User: The target is an ASCH domain-containing protein from the Terrabacteria group, possibly just one domain of it: MFALNFYNELYGDALRKGRKSATIRLGDKSGKYQSGQLVWVTLGQRFGRRYKLFTAILDMVEVKPIRDLTPRDIQRENPEFRTKEEVITLLSRVYDRPISEDSLITIIYFSPVDEYGLDGI
The starting binder is a nanobody, numbered sequentially along its chain: QVQLVESGGGLVQAGGSLRLSCVVSGSIEDPNREGWYRQAPGKQRELVAAITSDNDTAYVDSVKGRFTISKDNAKKTVYLQMNSLKPEDTADYFCNLVEFYGGRRSVWGQGTQVTVSS

Folding the sequences together gives this model.
Amino acid sequence: MFALNFYNELYGDALRKGRKSATIRLGDKSGKYQSGQLVWVTLGQRFGRRYKLFTAILDMVEVKPIRDLTPRDIQRENPEFRTKEEVITLLSRVYDRPISEDSLITIIYFSPVDEYGLDGI
Amino acid sequence: QVQLVESGGGLVQAGGSLRLSCVVSGSIEDPNREGWYRQAPGKQRELVAAITSDNDTAYVDSVKGRFTISKDNAKKTVYLQMNSLKPEDTADYFCNLVEFYGGRRSVWGQGTQVTVSS
């Protein structure tokens, strides 16, 4: 089963409670991620201990420039974010390259299919 | 409040077919996914099929090729077409809706029983 990997341990609560229900990846990732896929959502270290939080379905996968991000896209990526500039800053740091509103990204929406995760409001 | 009402269950011979319906009523603000789950006696409730907001579908392996989930947004109804039914498909079937936004909500129906006799 494919995994949707997360590396920031501070995401754990937001992921479990559904406050973080989207992830933004640089570039066109529609060849790897498709709506309807069942994935494990995992959290932990890139080269260390990782654990499964829940099984999820990819609800929507959309490729678009950053300028087309909606306020909901931004909030679902990170509930602390409000602006496209915060997304640009994050992606610039993560990918160590210049990012602009014209940069192409893939936003991936996901939700748990485990009974456990469905009741985690 | 959102309510889900399942129908279409019943007794059927192995190899037969049933179509389950789930009528969604009430105010639905931001649904991200509907699905069908089932629970056999003494077992945990398990996913059977799900349909996303983009109308893409997922199935557990045991039902692939036999079951089809679909929805009719105008009728606010989610369907599960079950073909080539087997005795191991005997269970209580539950409709489920998950809302995307805000105060996230997972809503369940009361279930409809499917019994497959050999």
């Amino acid at each position: 089963m494919f995994a949707l990997n997360f590396y920031n341990e501070l995401y754990g609560d937001a992921l479990r409670k559904g406050r973080k229900s989207a992830t933004i990846r640089l570039g066109d990732k529609s060849g790897k991620y498709q709506s309807g896929q069942l994935v494990w959502v995992t959290l932990g270290q890139r080269f260390g201990r990782r654990y499964k939080l829940f099984t999820a379905i990819l609800d929507m996968v959309e490729v678009k420039p950053i300028r087309d991000l909606t306020p909901r896209d931004i909030q679902r990526e990170n509930p602390e974010f409000r602006t496209k500039e915060e997304v640009i800053t994050l992606l610039s740091r993560v990918y160590d390259r210049p990012i602009s509103e014209d940069s192409l990204i893939t936003i991936i929406y996901f939700s748990p299919v485990d009974e456990y995760g469905l009741d985690g409001i | 409040q959102v309510q889900l009402v399942e129908s279409g269950g019943g007794l059927v011979q192995a190899g037969g077919s049933l179509r389950l319906s789930c009528v969604v009523s009430g105010s639905i603000e931001d649904p991200n996914r509907e699905g069908w789950y089932r629970q056999a006696p003494g077992k945990q409730r398990e996913l059977v099929a799900a349909i996303t907001s983009d109308n893409d579908t997922a199935y557990v392996d045991s039902v692939k090729g036999r079951f089809t989930i679909s929805k009719d947004n105008a009728k606010k109804t989610v369907y599960l077409q079950m073909n080539s039914l087997k005795p191991e498909d005997t269970a209580d079937y539950f409709c489920n809706l998950v809302e995307f936004y805000g105060g996230r909500r997972s809503v369940w129906g009361q279930g409809t029983q499917v019994t497959v006799s050999s």
Where does it sit?

Advisor: It covers target strand residues L38, I57, D59, S111 and P112, loop residues S35 and V113, and helical residues including R76, E115 and L118. Both its CDR loops and its framework take part. Every structure and effect on binding here comes from a model, with nothing measured.

User: In which direction does the binder change A50I+T52R+D56Y push binding?

Advisor: Downward, in the prediction. In CDR2, T52 and D56 hydrogen-bond to target S35, while A50 grazes target I57. Larger side chains may crowd this patch, but the variant has no reliable pose to confirm that.

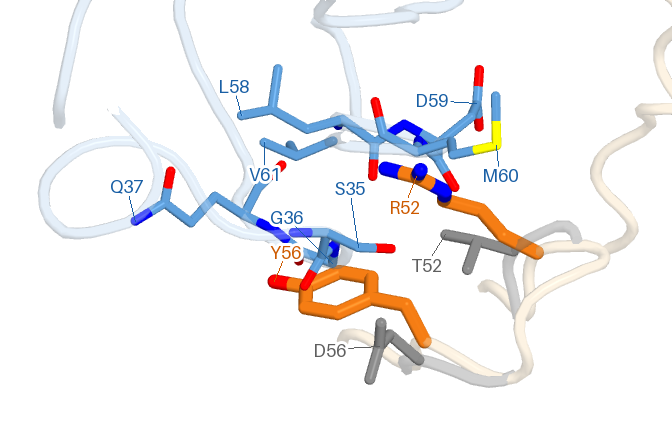
T52R and D56Y, overlaid on the earlier pose near target S35, G36 and D59, with old side chains gray, new ones orange and target residues blue. Dashes in these pictures mark polar contacts in a single prediction; the discussion ignores those that don't recur across predictions.

User: Is A50V+S53K+F100Q favourable or unfavourable?

Advisor: Unfavourable, as modelled. CDR2 residues A50 and S53 only skim the target, whereas F100 in CDR3 rests against target D59. Losing that ring could matter, though the variant's placement is uncertain and no mutation is isolated.

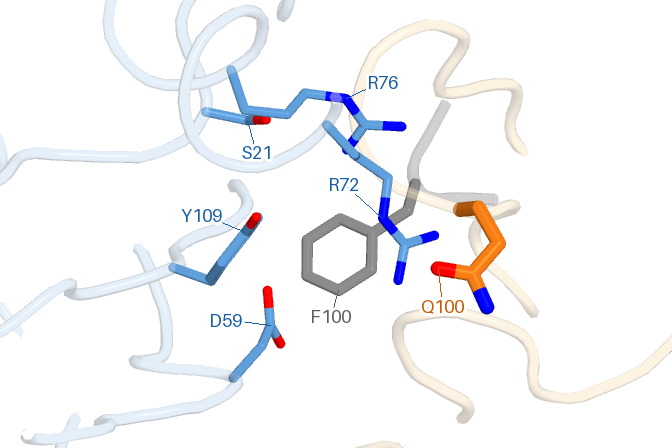
F100Q, overlaid on the earlier pose near target S21, D59 and R76.

User: How does R33S+Y101R+G103F rank against the best design so far?

Advisor: Below it in predicted binding, with no dependable pose. R33 in CDR1 lies against target I57 and V113 and hydrogen-bonds to S111 and the P112 backbone, a reach serine lacks. In CDR3, G103 has no steady contact, and Y101R puts positive charge near target R72 and R76, which might also hurt.

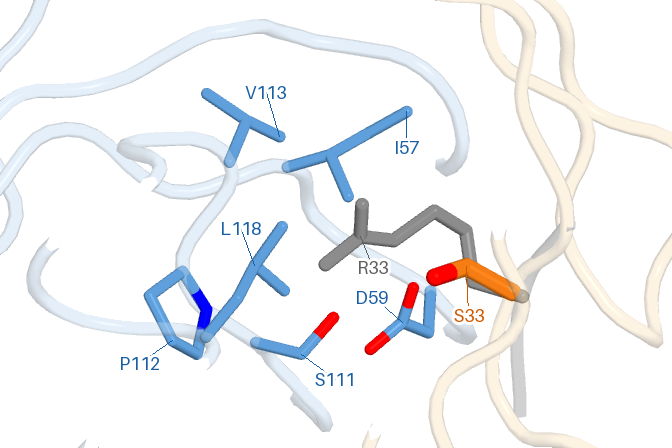
R33S, overlaid on the earlier pose near target I57, S111 and P112.

User: Which way does R33Y+Y101H move binding?

Advisor: Downward, by the model, which cannot place it confidently. Binder Y101 has little contact to lose, so I suspect position 33, where tyrosine cannot reproduce arginine's spread of hydrogen-bond donors.

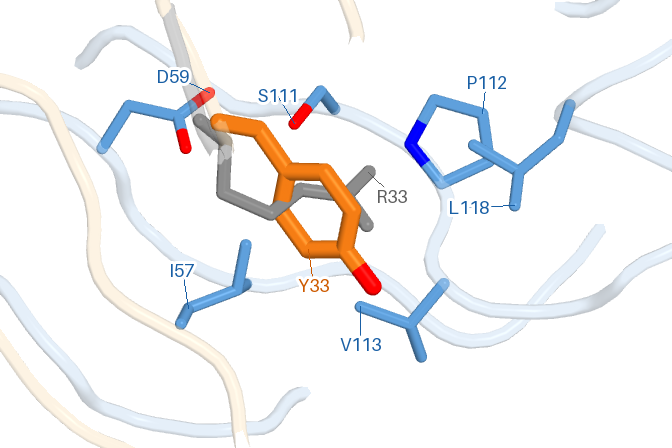
R33Y, overlaid on the earlier pose near target I57, S111 and P112.

User: Is V98I+F100W+R105F favourable?

Advisor: It is predicted to be unfavourable. In CDR3, V98 meets target L118, F100 meets target D59, and R105 brushes target I121. Without a trustworthy new pose, the loss cannot be assigned to any one mutation.

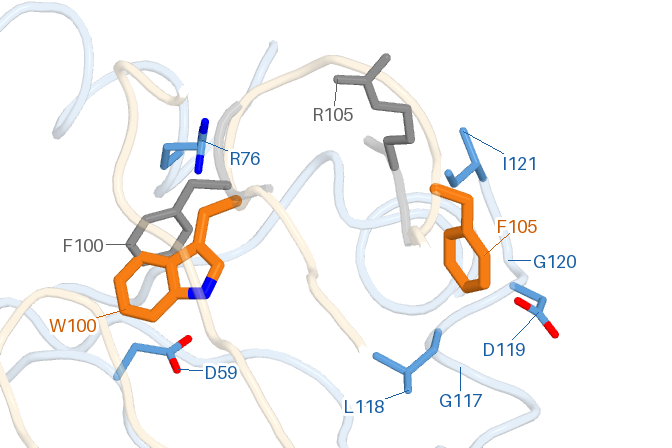
F100W and R105F, overlaid on the earlier pose near target D59, R76 and I121.

User: Where does R105I alone rank?

Advisor: Below the best design so far in computed binding. The pose becomes uncertain, which the faint original contact with target I121 does not explain. A branched hydrophobic side chain may suit this part of CDR3 poorly.

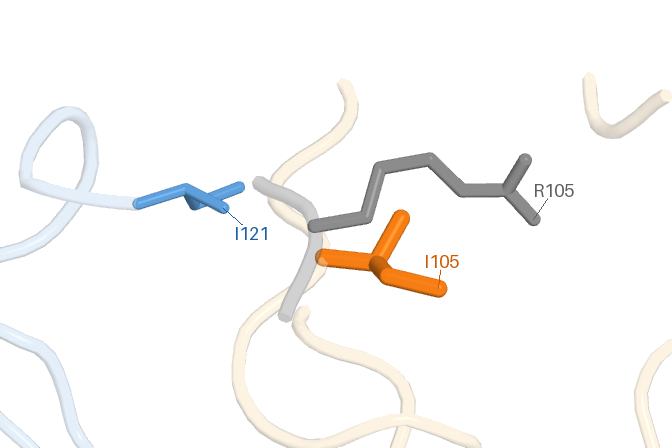
R105I, overlaid on the earlier pose near target I121.

User: In which direction does D30N+R33K+S106T push binding?

Advisor: Downward, according to the prediction, and no pose is convincing. D30 in CDR1 is at the fringe of target R72, and S106 in CDR3 touches target L118. Lysine keeps the charge of binder R33 but lacks its flat guanidinium group, so charge alone may be insufficient.

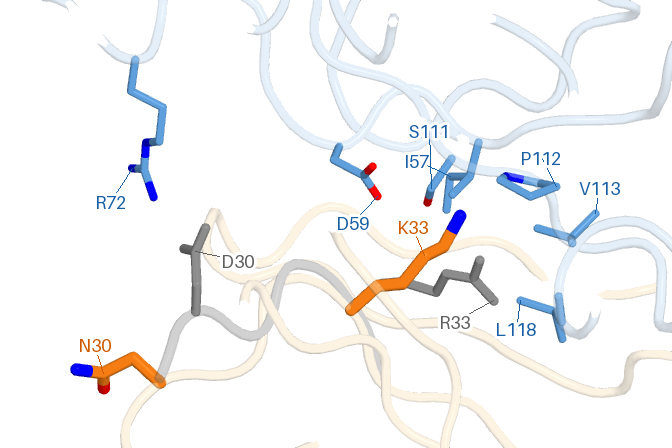
R33K and D30N, overlaid on the earlier pose near target R72, S111 and P112.

User: Is D56R+Y59F+Y101G favourable or unfavourable?

Advisor: Strongly favourable in the model, and it becomes the best design so far. Binder R56 still touches target S35, but the hydrogen bond to S35 now comes from binder D54, and binder T52 loosens from target I57 and D59. Binder positions 59 and 101 remain marginal, near target L38 and R72/R76 respectively. Removing an acid near target D59 might help, but the contacts do not explain so large a gain.

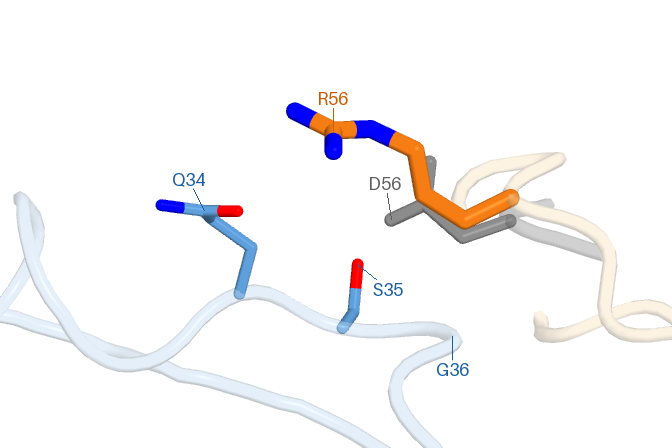
D56R beside target Q34, S35 and G36.

User: How does D30L+R33H+T52D rank against that design?

Advisor: Far below it in predicted binding, without a credible pose. In the best design so far, binder R33 also forms a salt bridge with target D59. Histidine is shorter and mostly neutral, and T52D brings an acid close to that same aspartate. Either could be costly, while binder D30 has only a glancing contact to lose.

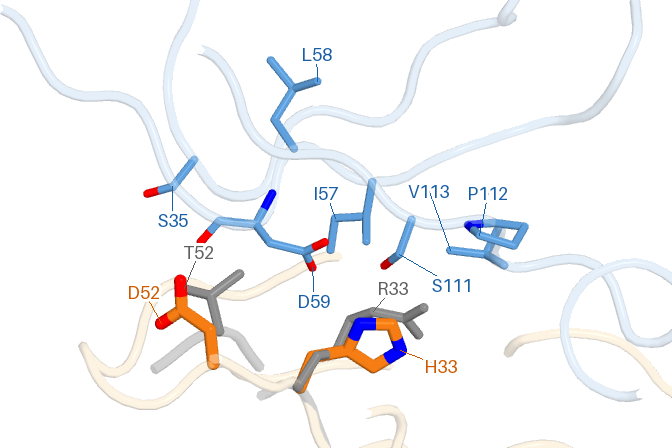
R33H and T52D, overlaid on the earlier pose near target S35, D59 and S111.

User: Which way does A58Q+G101W move binding?

Advisor: Nowhere much; the prediction stays put, and neither mutation is kept. Q58 in CDR2 retains contact with target L38 and hydrogen-bonds to the G36 backbone, while binder W101 settles against target R72 and Y109. Binder L47 loses target L38, however, so the added contacts may be offset.

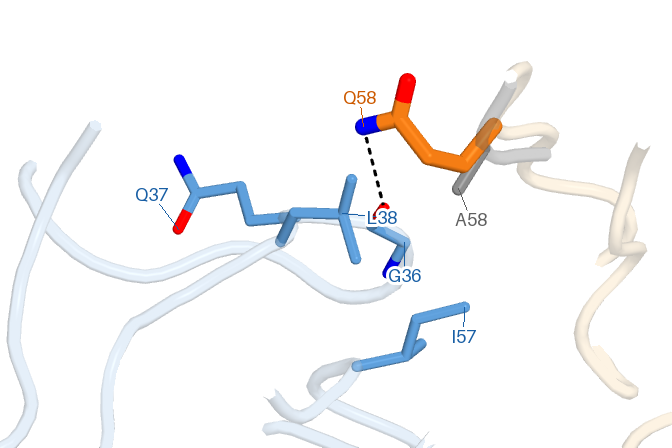
A58Q beside target G36, L38 and I57.

User: Is R33P+S106T favourable?

Advisor: It is modelled as strongly unfavourable, with no secure placement. Proline can supply neither the salt bridge nor the hydrogen bonds of binder R33, and it may distort CDR1. That seems a likelier cause than the modest S106T change beside target L118.

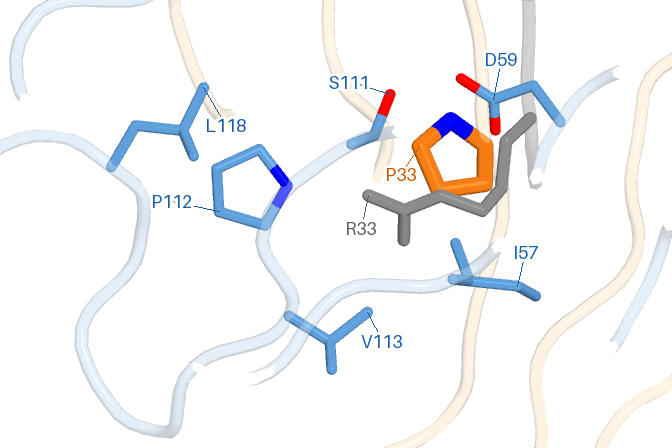
R33P with target I57, D59, S111 and P112.

User: Where does D54Q+F100W rank?

Advisor: Above the best design so far in predicted binding, so both mutations carry forward. Q54 in CDR2 trades a hydrogen bond to target S35 for one to the V61 backbone, and lies against S35 and M60. Binder T52 bonds to S35 instead. Binder W100 keeps phenylalanine's contact with target S111 and hydrogen-bonds to D59 and, through its backbone, R76. The indole offers a donor that phenylalanine lacks, though either mutation could drive the gain. The earlier loss with F100W may reflect its companions or the different background.

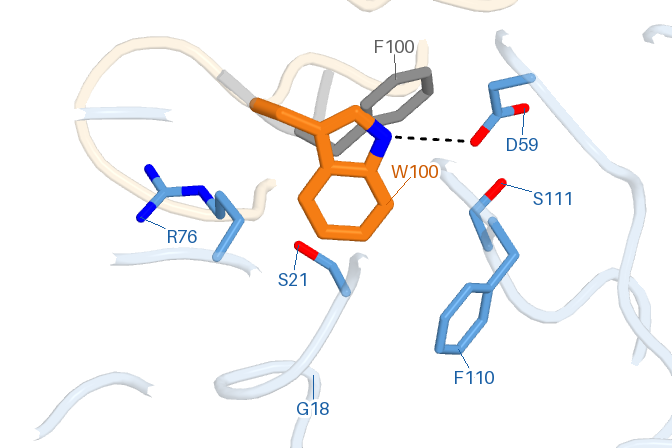
F100W among target S21, D59, R76 and S111.

User: In which direction does P31F+R33I+S106T push binding?

Advisor: Sharply downward, as computed, and the pose shifts. In CDR1, F31 loses proline's contact with target M60. I33 touches target S111 and P112 but gives up the hydrogen bonds and the D59 salt bridge. A new hydrogen bond from binder T106 to target D119 apparently cannot compensate.

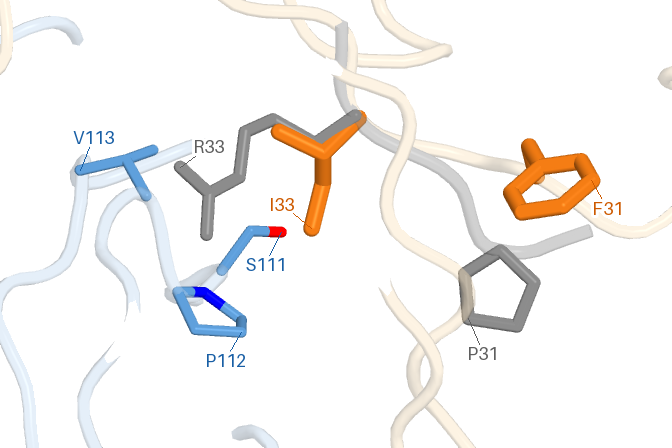
R33I and P31F near target S111, P112 and V113, with the old binder overlaid on the new pose.

User: Is A58V favourable or unfavourable?

Advisor: Favourable in the prediction, and it is kept. Alanine reaches only target L38, while valine also meets G36 and I57, plausibly filling a small hydrophobic space. Elsewhere, binder R45 gains a salt bridge to target E115 and binder R104 loses one to target D119. As the only mutation, A58V earns the credit.

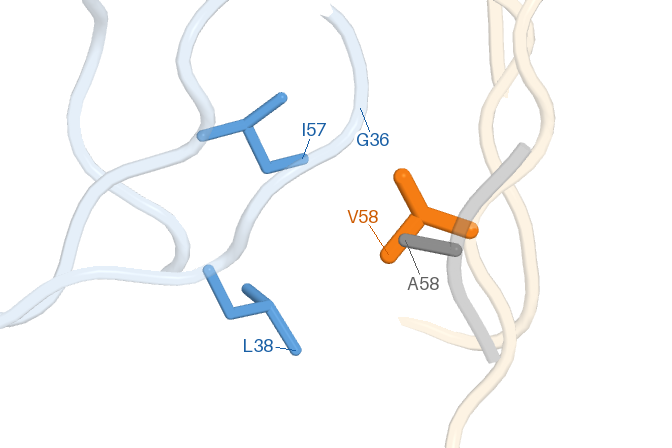
A58V against target G36, L38 and I57.

User: How does Q54M+G101W rank?

Advisor: Below the best design so far in modelled binding. Binder M54 still lies along target S35 and M60 but cannot make glutamine's hydrogen bond to the V61 backbone. Binder W101 loses glycine's backbone bond to target R76. Either loss could contribute, although G101W was also part of a neutral variant.

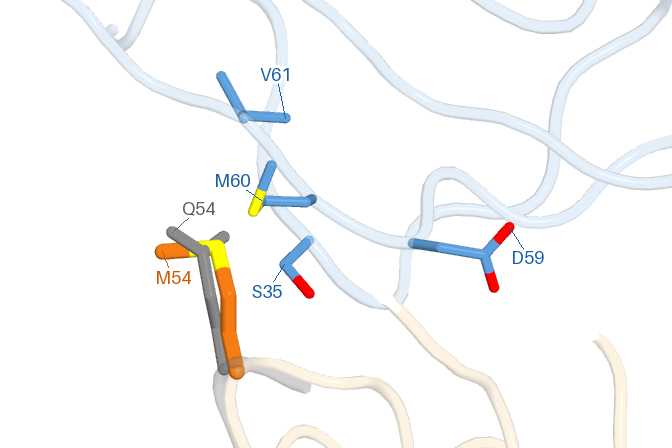
Q54M beside target S35, M60 and V61.

User: Which way does N32A+R105Q move binding?

Advisor: Predicted binding stays about where it is, so neither is adopted. A32 in CDR1 gains contact with target D59, while binder position 105 has no steady partner before or after. The pose shifts, bringing binder W100 against target M60 but taking binder P31 off M60 and R72, perhaps an even trade.

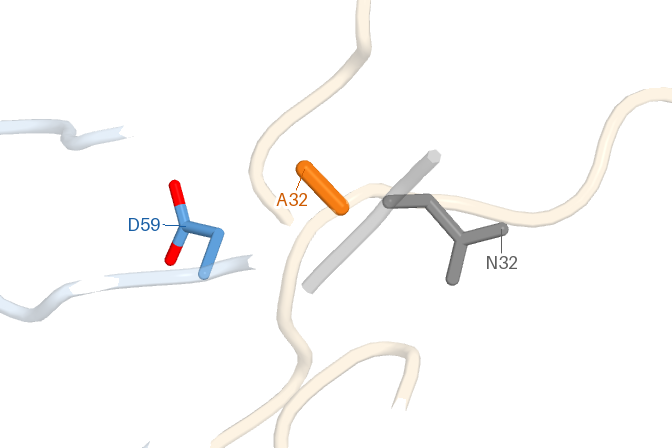
N32A next to target D59.

User: Is S53Y+Q54T+R104M favourable?

Advisor: It is computed to be strongly unfavourable. Binder Y53 finds no steady partner, and T54 hydrogen-bonds to target S35 and the D59 backbone instead of V61. In CDR3, M104 stays against target S111 and P112 but exchanges arginine's bond to the G117 backbone for a main-chain bond with K17. Binder P31 also leaves target M60 and R72. New salt bridges from binder D30 to target R72 and R76 do not rescue it, and the cause cannot be narrowed to one mutation.

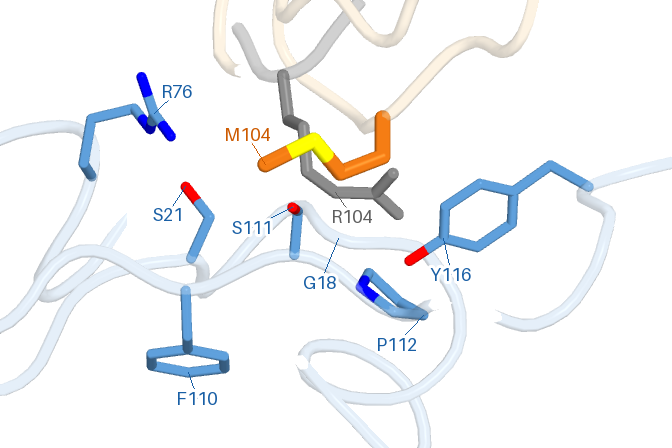
R104M near target G18, S111 and P112.

User: Which design is best overall?

Advisor: The one carrying D54Q+D56R+A58V+Y59F+F100W+Y101G, which has a confidently modelled interface and far better predicted binding than the start.
Its sequence is: QVQLVESGGGLVQAGGSLRLSCVVSGSIEDPNREGWYRQAPGKQRELVAAITSQNRTVFVDSVKGRFTISKDNAKKTVYLQMNSLKPEDTADYFCNLVEWGGGRRSVWGQGTQVTVSS

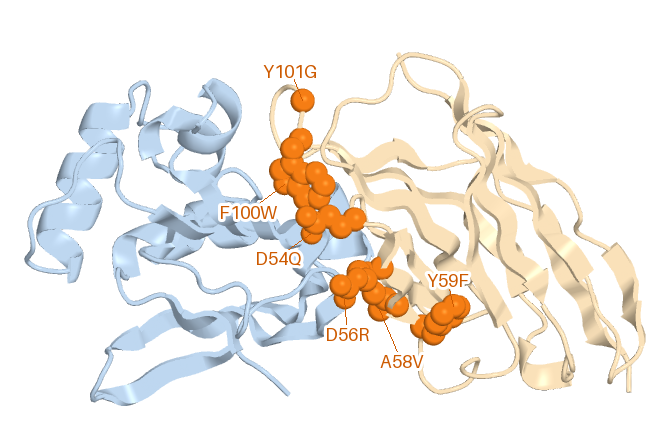
The final complex, with the target pale blue, the binder pale orange and side chains that differ from the start as orange spheres.

User: What does this target want from a binder?

Advisor: The predictions favour arginine at binder position 33, pairing with target D59 and hydrogen-bonding to S111 and the P112 backbone. Every variant replacing it fares worse, though all carry other mutations too.

In CDR2, the clearest preference is a small hydrophobic side chain at 58, with valine meeting target G36, L38 and I57. The best design also has T52 bonding to target S35, Q54 reaching the target V61 backbone, and R56 beside S35. In CDR3, it pairs a large aromatic, W100, between target S21, D59 and S111 with glycine at 101 and arginine at 104. Apart from valine 58, these preferences rest on combined mutations.

The remaining support comes from binder P31 against target M60, framework Y37 and L47 against target V113, binder R45 paired with target E115, and binder V98 and W108 against target L118.

The predictions argue against isoleucine at binder position 105 and, less directly, against crowding positions 50, 52 and 53 or giving up the hydrogen bonds of Q54 and R104. Extra contacts alone do not ensure better predicted binding, especially when they displace existing ones.